Q: The target is a barnase inhibitor, possibly a single domain of it, and the binder is a 94-residue minibinder.

Target sequence: MTLYWRQEVFDRTVERLREQHFAVVEVDASGWTTVDAMHQDLAVALDFPDYYGHNLDALNDCLRDVVAGEYGVPADSVGFVLAFTHYDRFARGCPREAQIVLDILADHGRAAAVRRQRVLGLVQSDDPEITFEPVGATGVEWNPAEWLRSRRRP

Starting binder: SLLETAKALFRKFLMMIYNGADAKDVMSVGNQLLSTVRAADVATKEMIRSALQRTMEELQDKYPDFDEKIEQWFEKNGIDMVDVFEELHMALIT

Folding the sequences together gives this model.
């Protein structure tokens, strides 16, 4: 799970992942002023079934199906990437849910790695000071190109 | 271990840059770091990533001009710093 402040750095990671044949699904979180808006956008972006209940248990189940190749991404990709832009509004308005979304995605990433599959999360934020709790045993931390503190300035 | 090797190589890489080492020698150490990271499994890569970030933070805290010296070195040598760190990132996540 990787944080990005600068759009340029985020775009370079997405470009390189696509060059390596990852299925990258980019989702703009700027309109996620409610939890329901998040569920609606993810359901559209990942082709969730029509009976999708807008809740975190349903999200977990549907992401399992996406990772398994049931829908939402090409079955022949080398891996799956869920990439959020402007995640800071959602994190500010819905901090519990914003954390749990990352927890769920990271859990699927660990399960996929056992199967030699890569499932990655990218989180771009317009807030250079955004932080999250660890997702399991690992942190939600900045891309190495953003580790220089002078690079993360408004 | 791959973890301890990666930590040592990254510290060496950054300190060579900070001290103004020749670009050929710096990039040789950088390539050794990339080889070490690429050999690690997913769980070890996550541990390496956290350890490298802590190494960066320790050096930034120890040397007030650290970021400036790193940026100046890349500029002076005509090397795109974002590309170098992005290559490290790609090795860590794939």
């Amino acid at each position: 799970m990787t944080l990005y402040w600068r759009q340029e750095v985020f775009d370079r990671t997405v470009e390189r992942l696509r060059e390596q044949h990852f299925a990258v699904v980019e989702v703009d979180a700027s309109g996620w002023t409610t939890v329901d808006a998040m569920h609606q956008d993810l359901a559209v972006a990942l082709d969730f079934p029509d009976y999708y209940g807008h809740n975190l248990d349903a999200l977990n189940d549907c992401l399992r199906d996406v990772v398994a190749g049931e829908y939402g991404v090409p079955a022949d990709s080398v891996g799956f990437v869920l990439a959020f832009t402007h995640y800071d509004r959602f994190a500010r308005g819905c901090p519990r849910e914003a954390q749990i979304v990352l927890d769920i995605l990271a859990d699927h990433g660990r399960a996929a790695a056992v199967r030699r599959q890569r499932v990655l999360g990218l989180v771009q934020s317009d807030d250079p000071e955004i932080t999250f709790e660890p997702v399991g045993a690992t942190g939600v931390e900045w891309n190495p190109a953003e580790w220089l503190r002078s690079r993360r300035r408004p | 271990s791959l973890l301890e090797t990666a930590k040592a190589l990254f510290r060496k890489f950054l300190m060579m840059i900070y001290n103004g080492a020749d670009a050929k020698d710096v990039m040789s150490v950088g390539n050794q770091l990339l080889s070490t990271v690429r050999a690690a499994d997913v769980a070890t890569k996550e541990m390496i990533r956290s350890a490298l970030q802590r190494t960066m933070e320790e050096l930034q805290d120890k040397y007030p001009d650290f970021d400036e010296k790193i940026e100046q070195w890349f500029e002076k040598n005509g090397i795109d710093m974002v590309d170098v760190f992005e290559e490290l990132h790609m090795a860590l996540i794939t």

How does this design sit on the target?

A: All structures and binding outcomes here are computational estimates, and none has been measured. The binder's third helix lies against target Trp147 and Leu148, and its fourth meets the stretch from Leu148 to Arg151. Its fifth covers target Pro144 and Ala145, reaches the strand bearing Thr2 and Tyr4, and presents acidic side chains to Arg12 and Arg16 on a target helix. Each variant mutates the baseline, meaning the best binder so far, and is compared with it.

Q: What does tyrosine in place of Ile93 do?

A: Predicted affinity is essentially unchanged, so the start remains the baseline. This fifth-helix position loses its packing against target Leu120 but keeps a hydrogen bond to target Arg118. That bond uses the binder's backbone, which may explain why the side chain can vary.

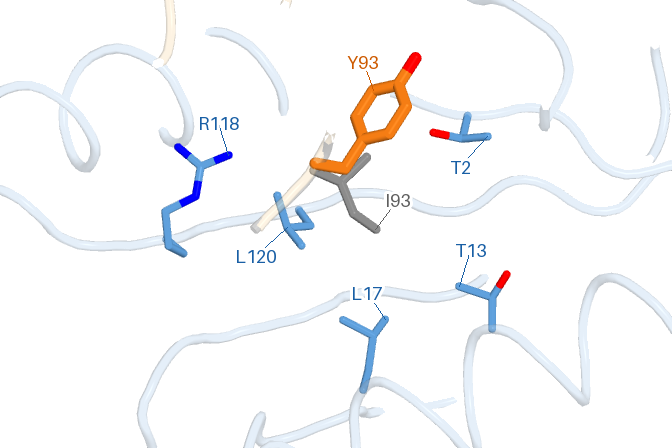
Tyrosine (orange) in place of binder Ile93 (gray), with target residues including Arg118 and Leu120 in blue. Only one of the repeated predictions is pictured each time, with dashes for its possible hydrogen bonds; the discussion ignores those that don't recur across predictions.

Q: How about leucine in place of Glu46, with lysine in place of Leu52?

A: The variant underperforms in silico. On the third helix, position 46 moves from target Thr138 to Arg110, while position 52 trades packing on target Trp147 for a salt bridge to Glu141. The binder shifts, and its Phe10 and Gln53 also leave that tryptophan. Uncovering the large ring is a plausible cost, though neither mutation is tested alone.

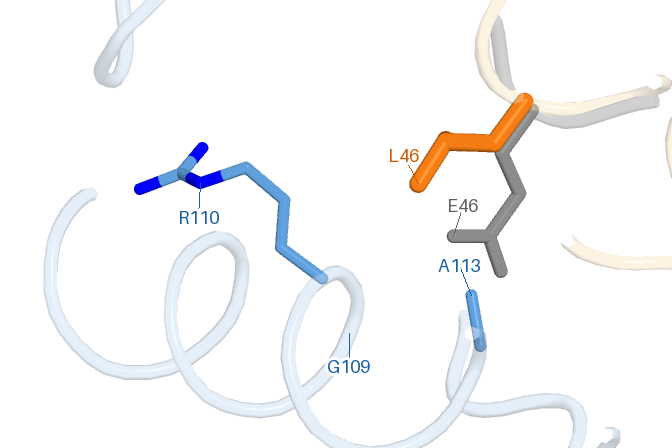
Leucine in place of binder Glu46 near target Arg110 and Ala113, with the old binder laid onto the new pose.

Q: And tyrosine in place of Met56, with methionine in place of Phe85?

A: The pair is predicted to be harmless, but brings no gain and is not kept. Binder Tyr56 still rests on target Trp147 and Leu148, and binder Met85 still covers target Pro144 and Ala145. A flexible, nonpolar methionine can apparently stand in for the ring here.

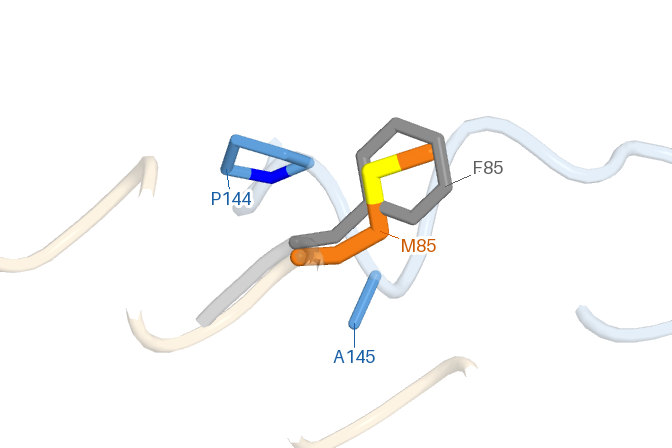
Methionine in place of binder Phe85, beside target Pro144 and Ala145.

Q: What comes of leucine in place of Ile70?

A: It ties with the baseline in silico. Either side chain only grazes target Leu148 from the fourth helix, so the interface hardly changes.

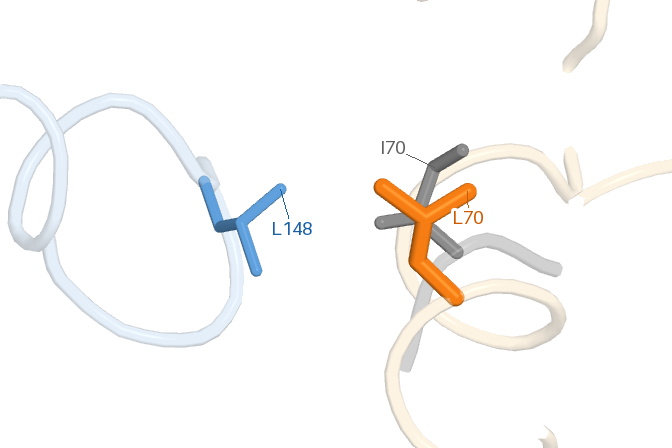
Leucine in place of binder Ile70, with target Leu148.

Q: What about isoleucine in place of Phe85, plus tryptophan in place of Thr94?

A: Predicted affinity decreases sharply. Binder Ile85 still meets target Pro144 and Ala145. At the binder's tip, where threonine touches only target Phe22, tryptophan adds target Gln20 and Val78. Meanwhile binder His89 loses its contact with target Thr2 and its hydrogen bond to Tyr4. The bulky tip or the branched isoleucine may unseat the fifth helix, but their effects cannot be separated.

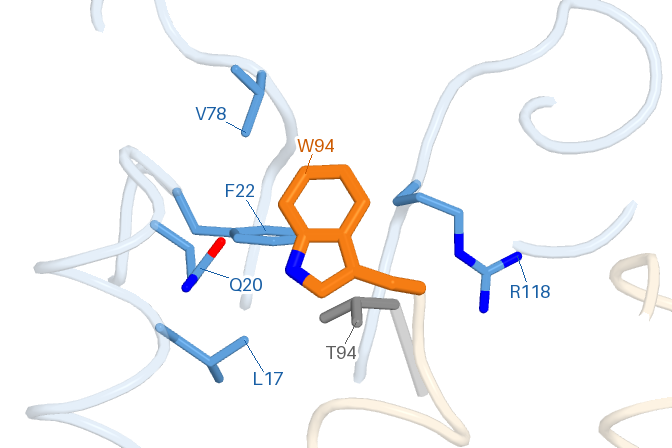
Tryptophan in place of binder Thr94, near target Gln20, Phe22 and Val78.

Q: And arginine in place of Phe85, alone?

A: This variant is predicted to bind worse. Arginine keeps the contacts with target Pro144 and Ala145 and hydrogen bonds to the latter's backbone, while nearby salt bridges rearrange and binder Asp80 and Val82 lose target Arg12. The proline and alanine form a nonpolar patch, probably a poor home for a charge.

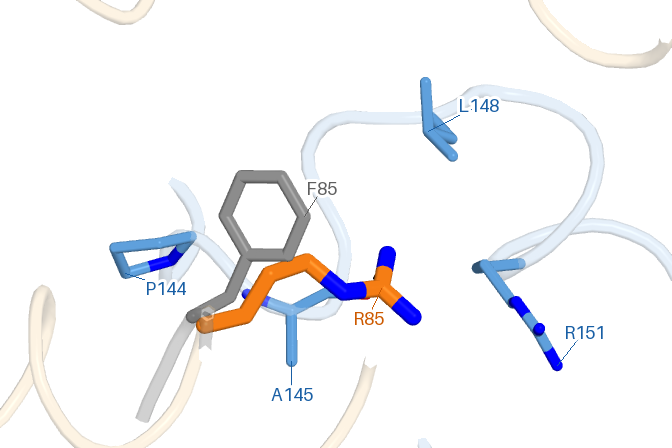
Arginine in place of binder Phe85, with target Pro144, Ala145, Leu148 and Arg151.

Q: How does tryptophan in place of Met56 fare?

A: Predicted affinity holds steady. The larger ring lies on target Trp147 and Leu148 just as methionine does, suggesting that this site accepts several large hydrophobic side chains without rewarding extra bulk.

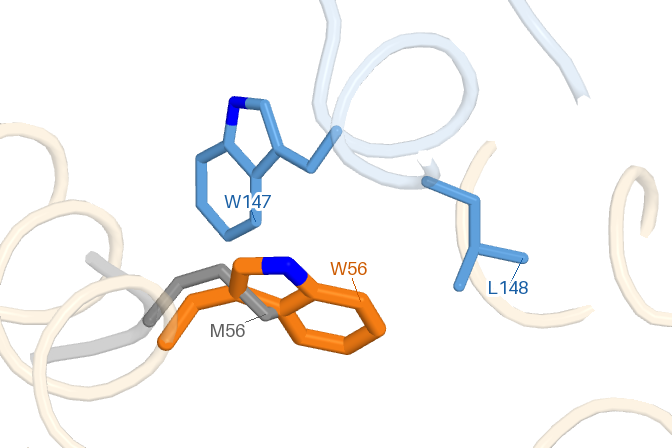
Tryptophan in place of binder Met56, beside target Trp147 and Leu148.

Q: What of lysine in place of Ser50, with valine in place of Ile93?

A: The variant is level with the baseline in silico. Binder Ser50 has no lasting target contact, and lysine merely brushes target Ala137. Valine, a shorter relative of isoleucine, preserves both the packing on target Leu120 and the backbone bond to Arg118.

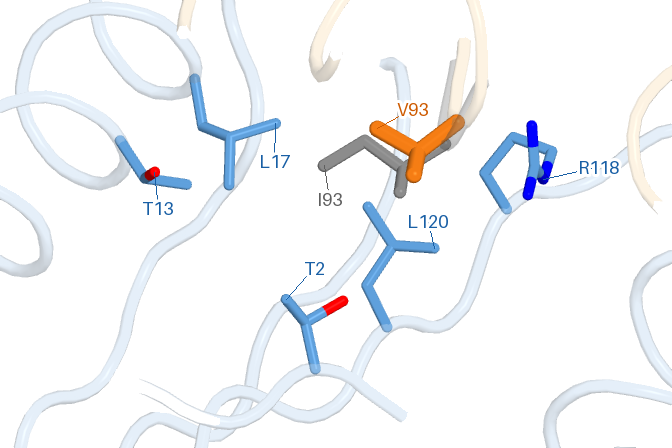
Valine in place of binder Ile93, near target Leu17, Arg118 and Leu120.

Q: And glutamine in place of Asp80, with tyrosine in place of Leu92?

A: Together they are predicted to be harmful. Neutralizing the binder's loop position 80 removes a salt bridge to target Arg12, and binder Asp83 also loses target Arg16. Tyrosine reaches target Pro144, where leucine has no stable contact. Weaker charge pairing or crowding by the new ring could be responsible.

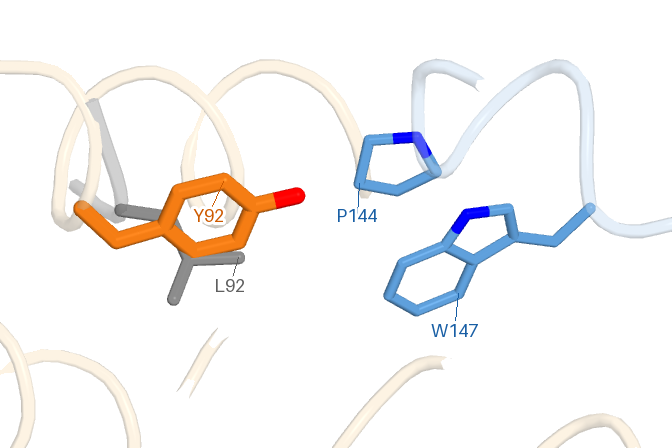
Tyrosine in place of binder Leu92, with target Pro144 and Trp147.

Q: What happens with tyrosine in place of Glu71 and glutamate in place of His89?

A: This variant outperforms the start in silico and becomes the baseline. On the fourth helix, Tyr71 gives up a salt bridge to target Arg151, instead lying against that residue and bonding to its backbone, while still touching target Leu148. On the fifth, Glu89 hydrogen bonds to target Thr2 and Tyr4, where histidine bonds to Tyr4 and Asn143. A carboxylate is a good acceptor for hydroxyl groups, although this pair alone cannot assign the credit.

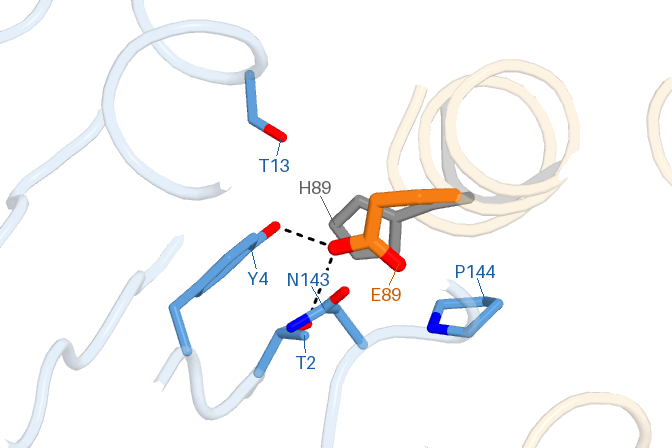
Glutamate in place of binder His89, among target Thr2, Tyr4, Thr13 and Asn143.

Q: What does histidine in place of Arg49 do?

A: Predicted affinity increases, and the mutation is carried forward. In the baseline, arginine offers just a hydrogen bond to target Thr2. Histidine nestles against target Thr2, Glu141 and Trp147 and bonds to the backbone of Trp142. Its third-helix neighbours Ser50 and Gln53 gain contacts too, so the compact ring probably lets this helix settle more closely.

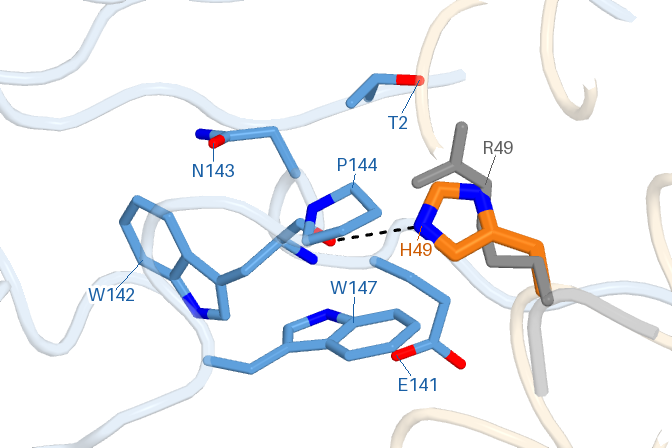
Histidine in place of binder Arg49, among target Thr2, Glu141, Trp142 and Trp147.

Q: How about histidine in place of Glu46, with tyrosine in place of Gln60?

A: Predicted binding stays about the same, and neither is adopted. Binder His46 still touches target Thr138 but loses the hydrogen bond to it. Binder Tyr60 exchanges a bond to the target's Trp147 backbone for packing on Leu148, and stays against Arg149. Added packing may offset the lost polar contacts.

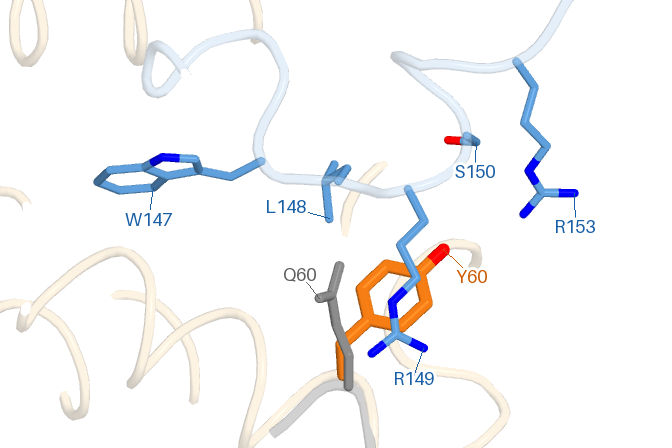
Tyrosine in place of binder Gln60, near target Trp147, Leu148 and Arg149.

Q: And histidine in place of Glu89, restoring the starting residue?

A: The reversal underperforms in silico, so glutamate stays. In this baseline it hydrogen bonds to target Tyr4 and Thr13, whereas histidine bonds to target Thr2 and Asn143. Salt bridges to target Arg12 and Arg16 return elsewhere without making up the difference. This isolates position 89 and suggests that an acid better suits the hydroxyls around it.

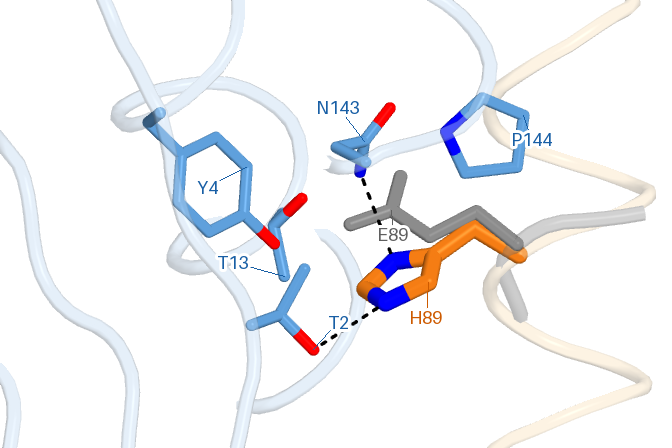
Histidine in place of binder Glu89, among target Thr2, Tyr4, Thr13 and Asn143.

Q: What about serine in place of Asp61?

A: The mutation is predicted to be harmless, and the baseline stands. Serine drops the third helix's salt bridge to target Arg149 and finds no other partner. That bridge seems to contribute little, as is common when water competes for the charges.

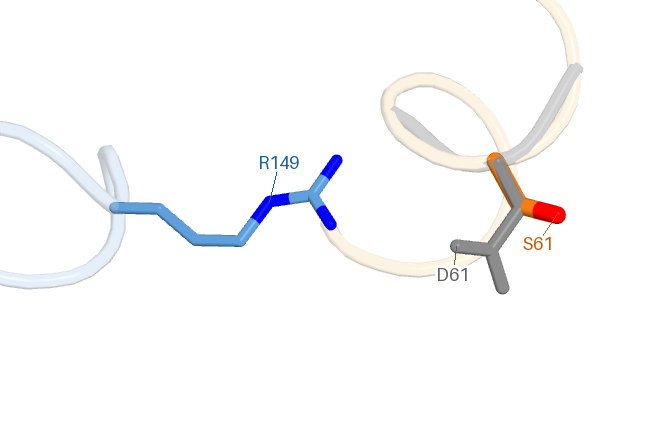
Serine in place of binder Asp61, with target Arg149.

Q: How does aspartate in place of Val82 fare?

A: It is predicted to be helpful and joins the baseline. Valine, early in the fifth helix, only skims target Arg151. Aspartate forms salt bridges with target Arg6, Arg12 and Arg151. It also sits near the like charge of target Glu8, but the surrounding arginines appear to outweigh that repulsion.

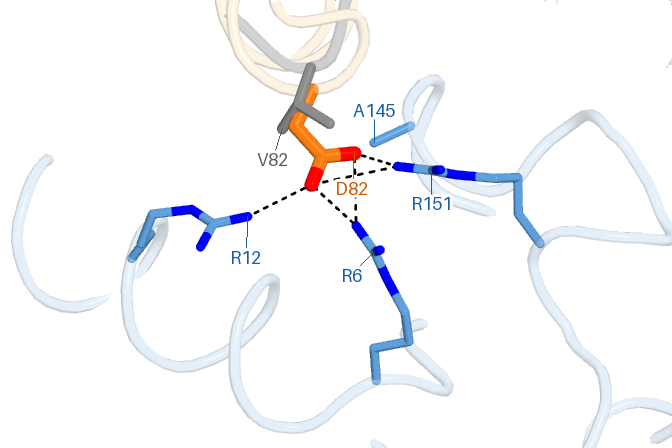
Aspartate in place of binder Val82, among target Arg6, Arg12 and Arg151.

Q: And valine in place of Gln53, with tyrosine in place of Met90?

A: There is no appreciable change in predicted affinity, so neither is kept. Valine still touches target Glu141 and Trp147, but cannot make glutamine's hydrogen bonds to them or to the Trp142 backbone. Tyrosine takes over methionine's packing against target Arg16 and Leu17.

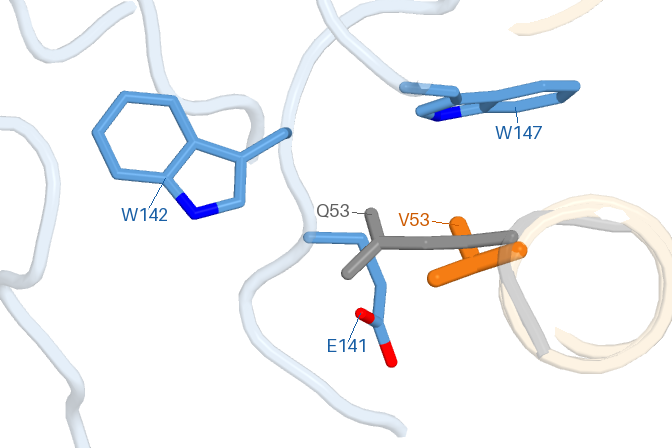
Valine in place of binder Gln53, with target Glu141, Trp142 and Trp147.

Q: What does phenylalanine in place of Gln53 do?

A: It matches the baseline in silico. The ring covers target Glu141, Trp142 and Trp147 without hydrogen bonding, and salt bridges elsewhere are both gained and lost. Together with the valine result, this suggests that packing can suffice at binder position 53.

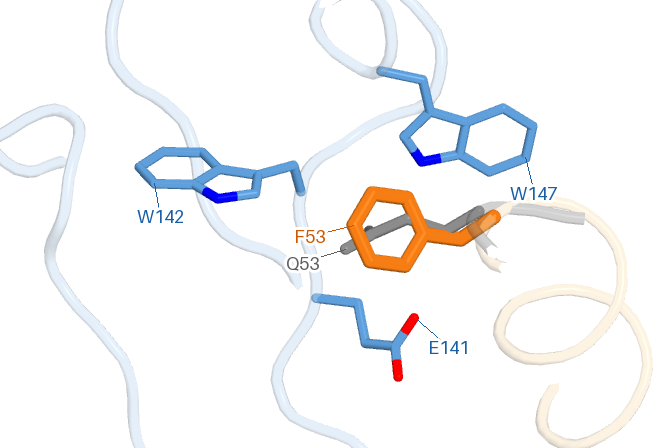
Phenylalanine in place of binder Gln53, with target Glu141, Trp142 and Trp147.

Q: Which design comes out best overall?

A: The one with histidine in place of Arg49, tyrosine in place of Glu71, aspartate in place of Val82 and glutamate in place of His89. It is predicted to bind far better than the start, with a confidently modelled interface.

Final binder: SLLETAKALFRKFLMMIYNGADAKDVMSVGNQLLSTVRAADVATKEMIHSALQRTMEELQDKYPDFDEKIYQWFEKNGIDMDDVFEELEMALIT

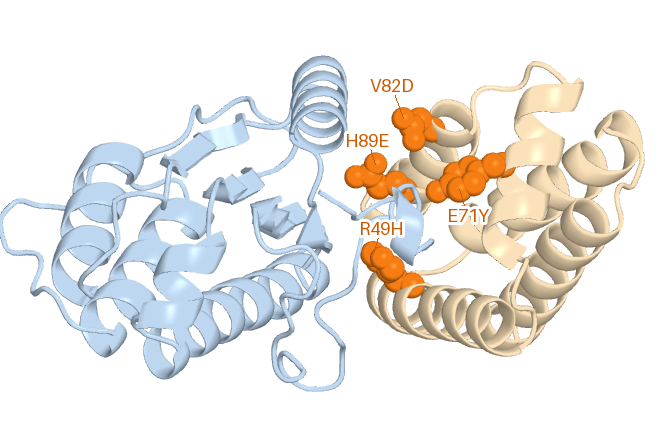
The whole final complex, with the target pale blue, the binder pale orange and side chains that differ from the start as orange spheres.

Q: What does this target want from a binder?

A: The predictions favor three binder features, each supported by a single mutation: a compact histidine at 49 beside target Trp142 and Trp147, an aspartate at 82 within the target's arginine cluster, and a glutamate at 89 facing target Tyr4 and Thr13. Binder Tyr71 accompanies them, but its own contribution is unresolved.

They also favor nonpolar cover, from binder Leu52 and a large residue at 56 over target Trp147, and from phenylalanine or perhaps methionine at 85 over target Pro144 and Ala145. Binder positions 53, 56, 61, 70 and 93 tolerate the substitutions tried.

Arginine at binder position 85 is best avoided. So are three pairs whose members cannot be blamed separately: leucine at 46 with lysine at 52, glutamine at 80 with tyrosine at 92, and above all isoleucine at 85 with tryptophan at 94. Each makes new contacts while disturbing existing ones, and predicted affinity decreases.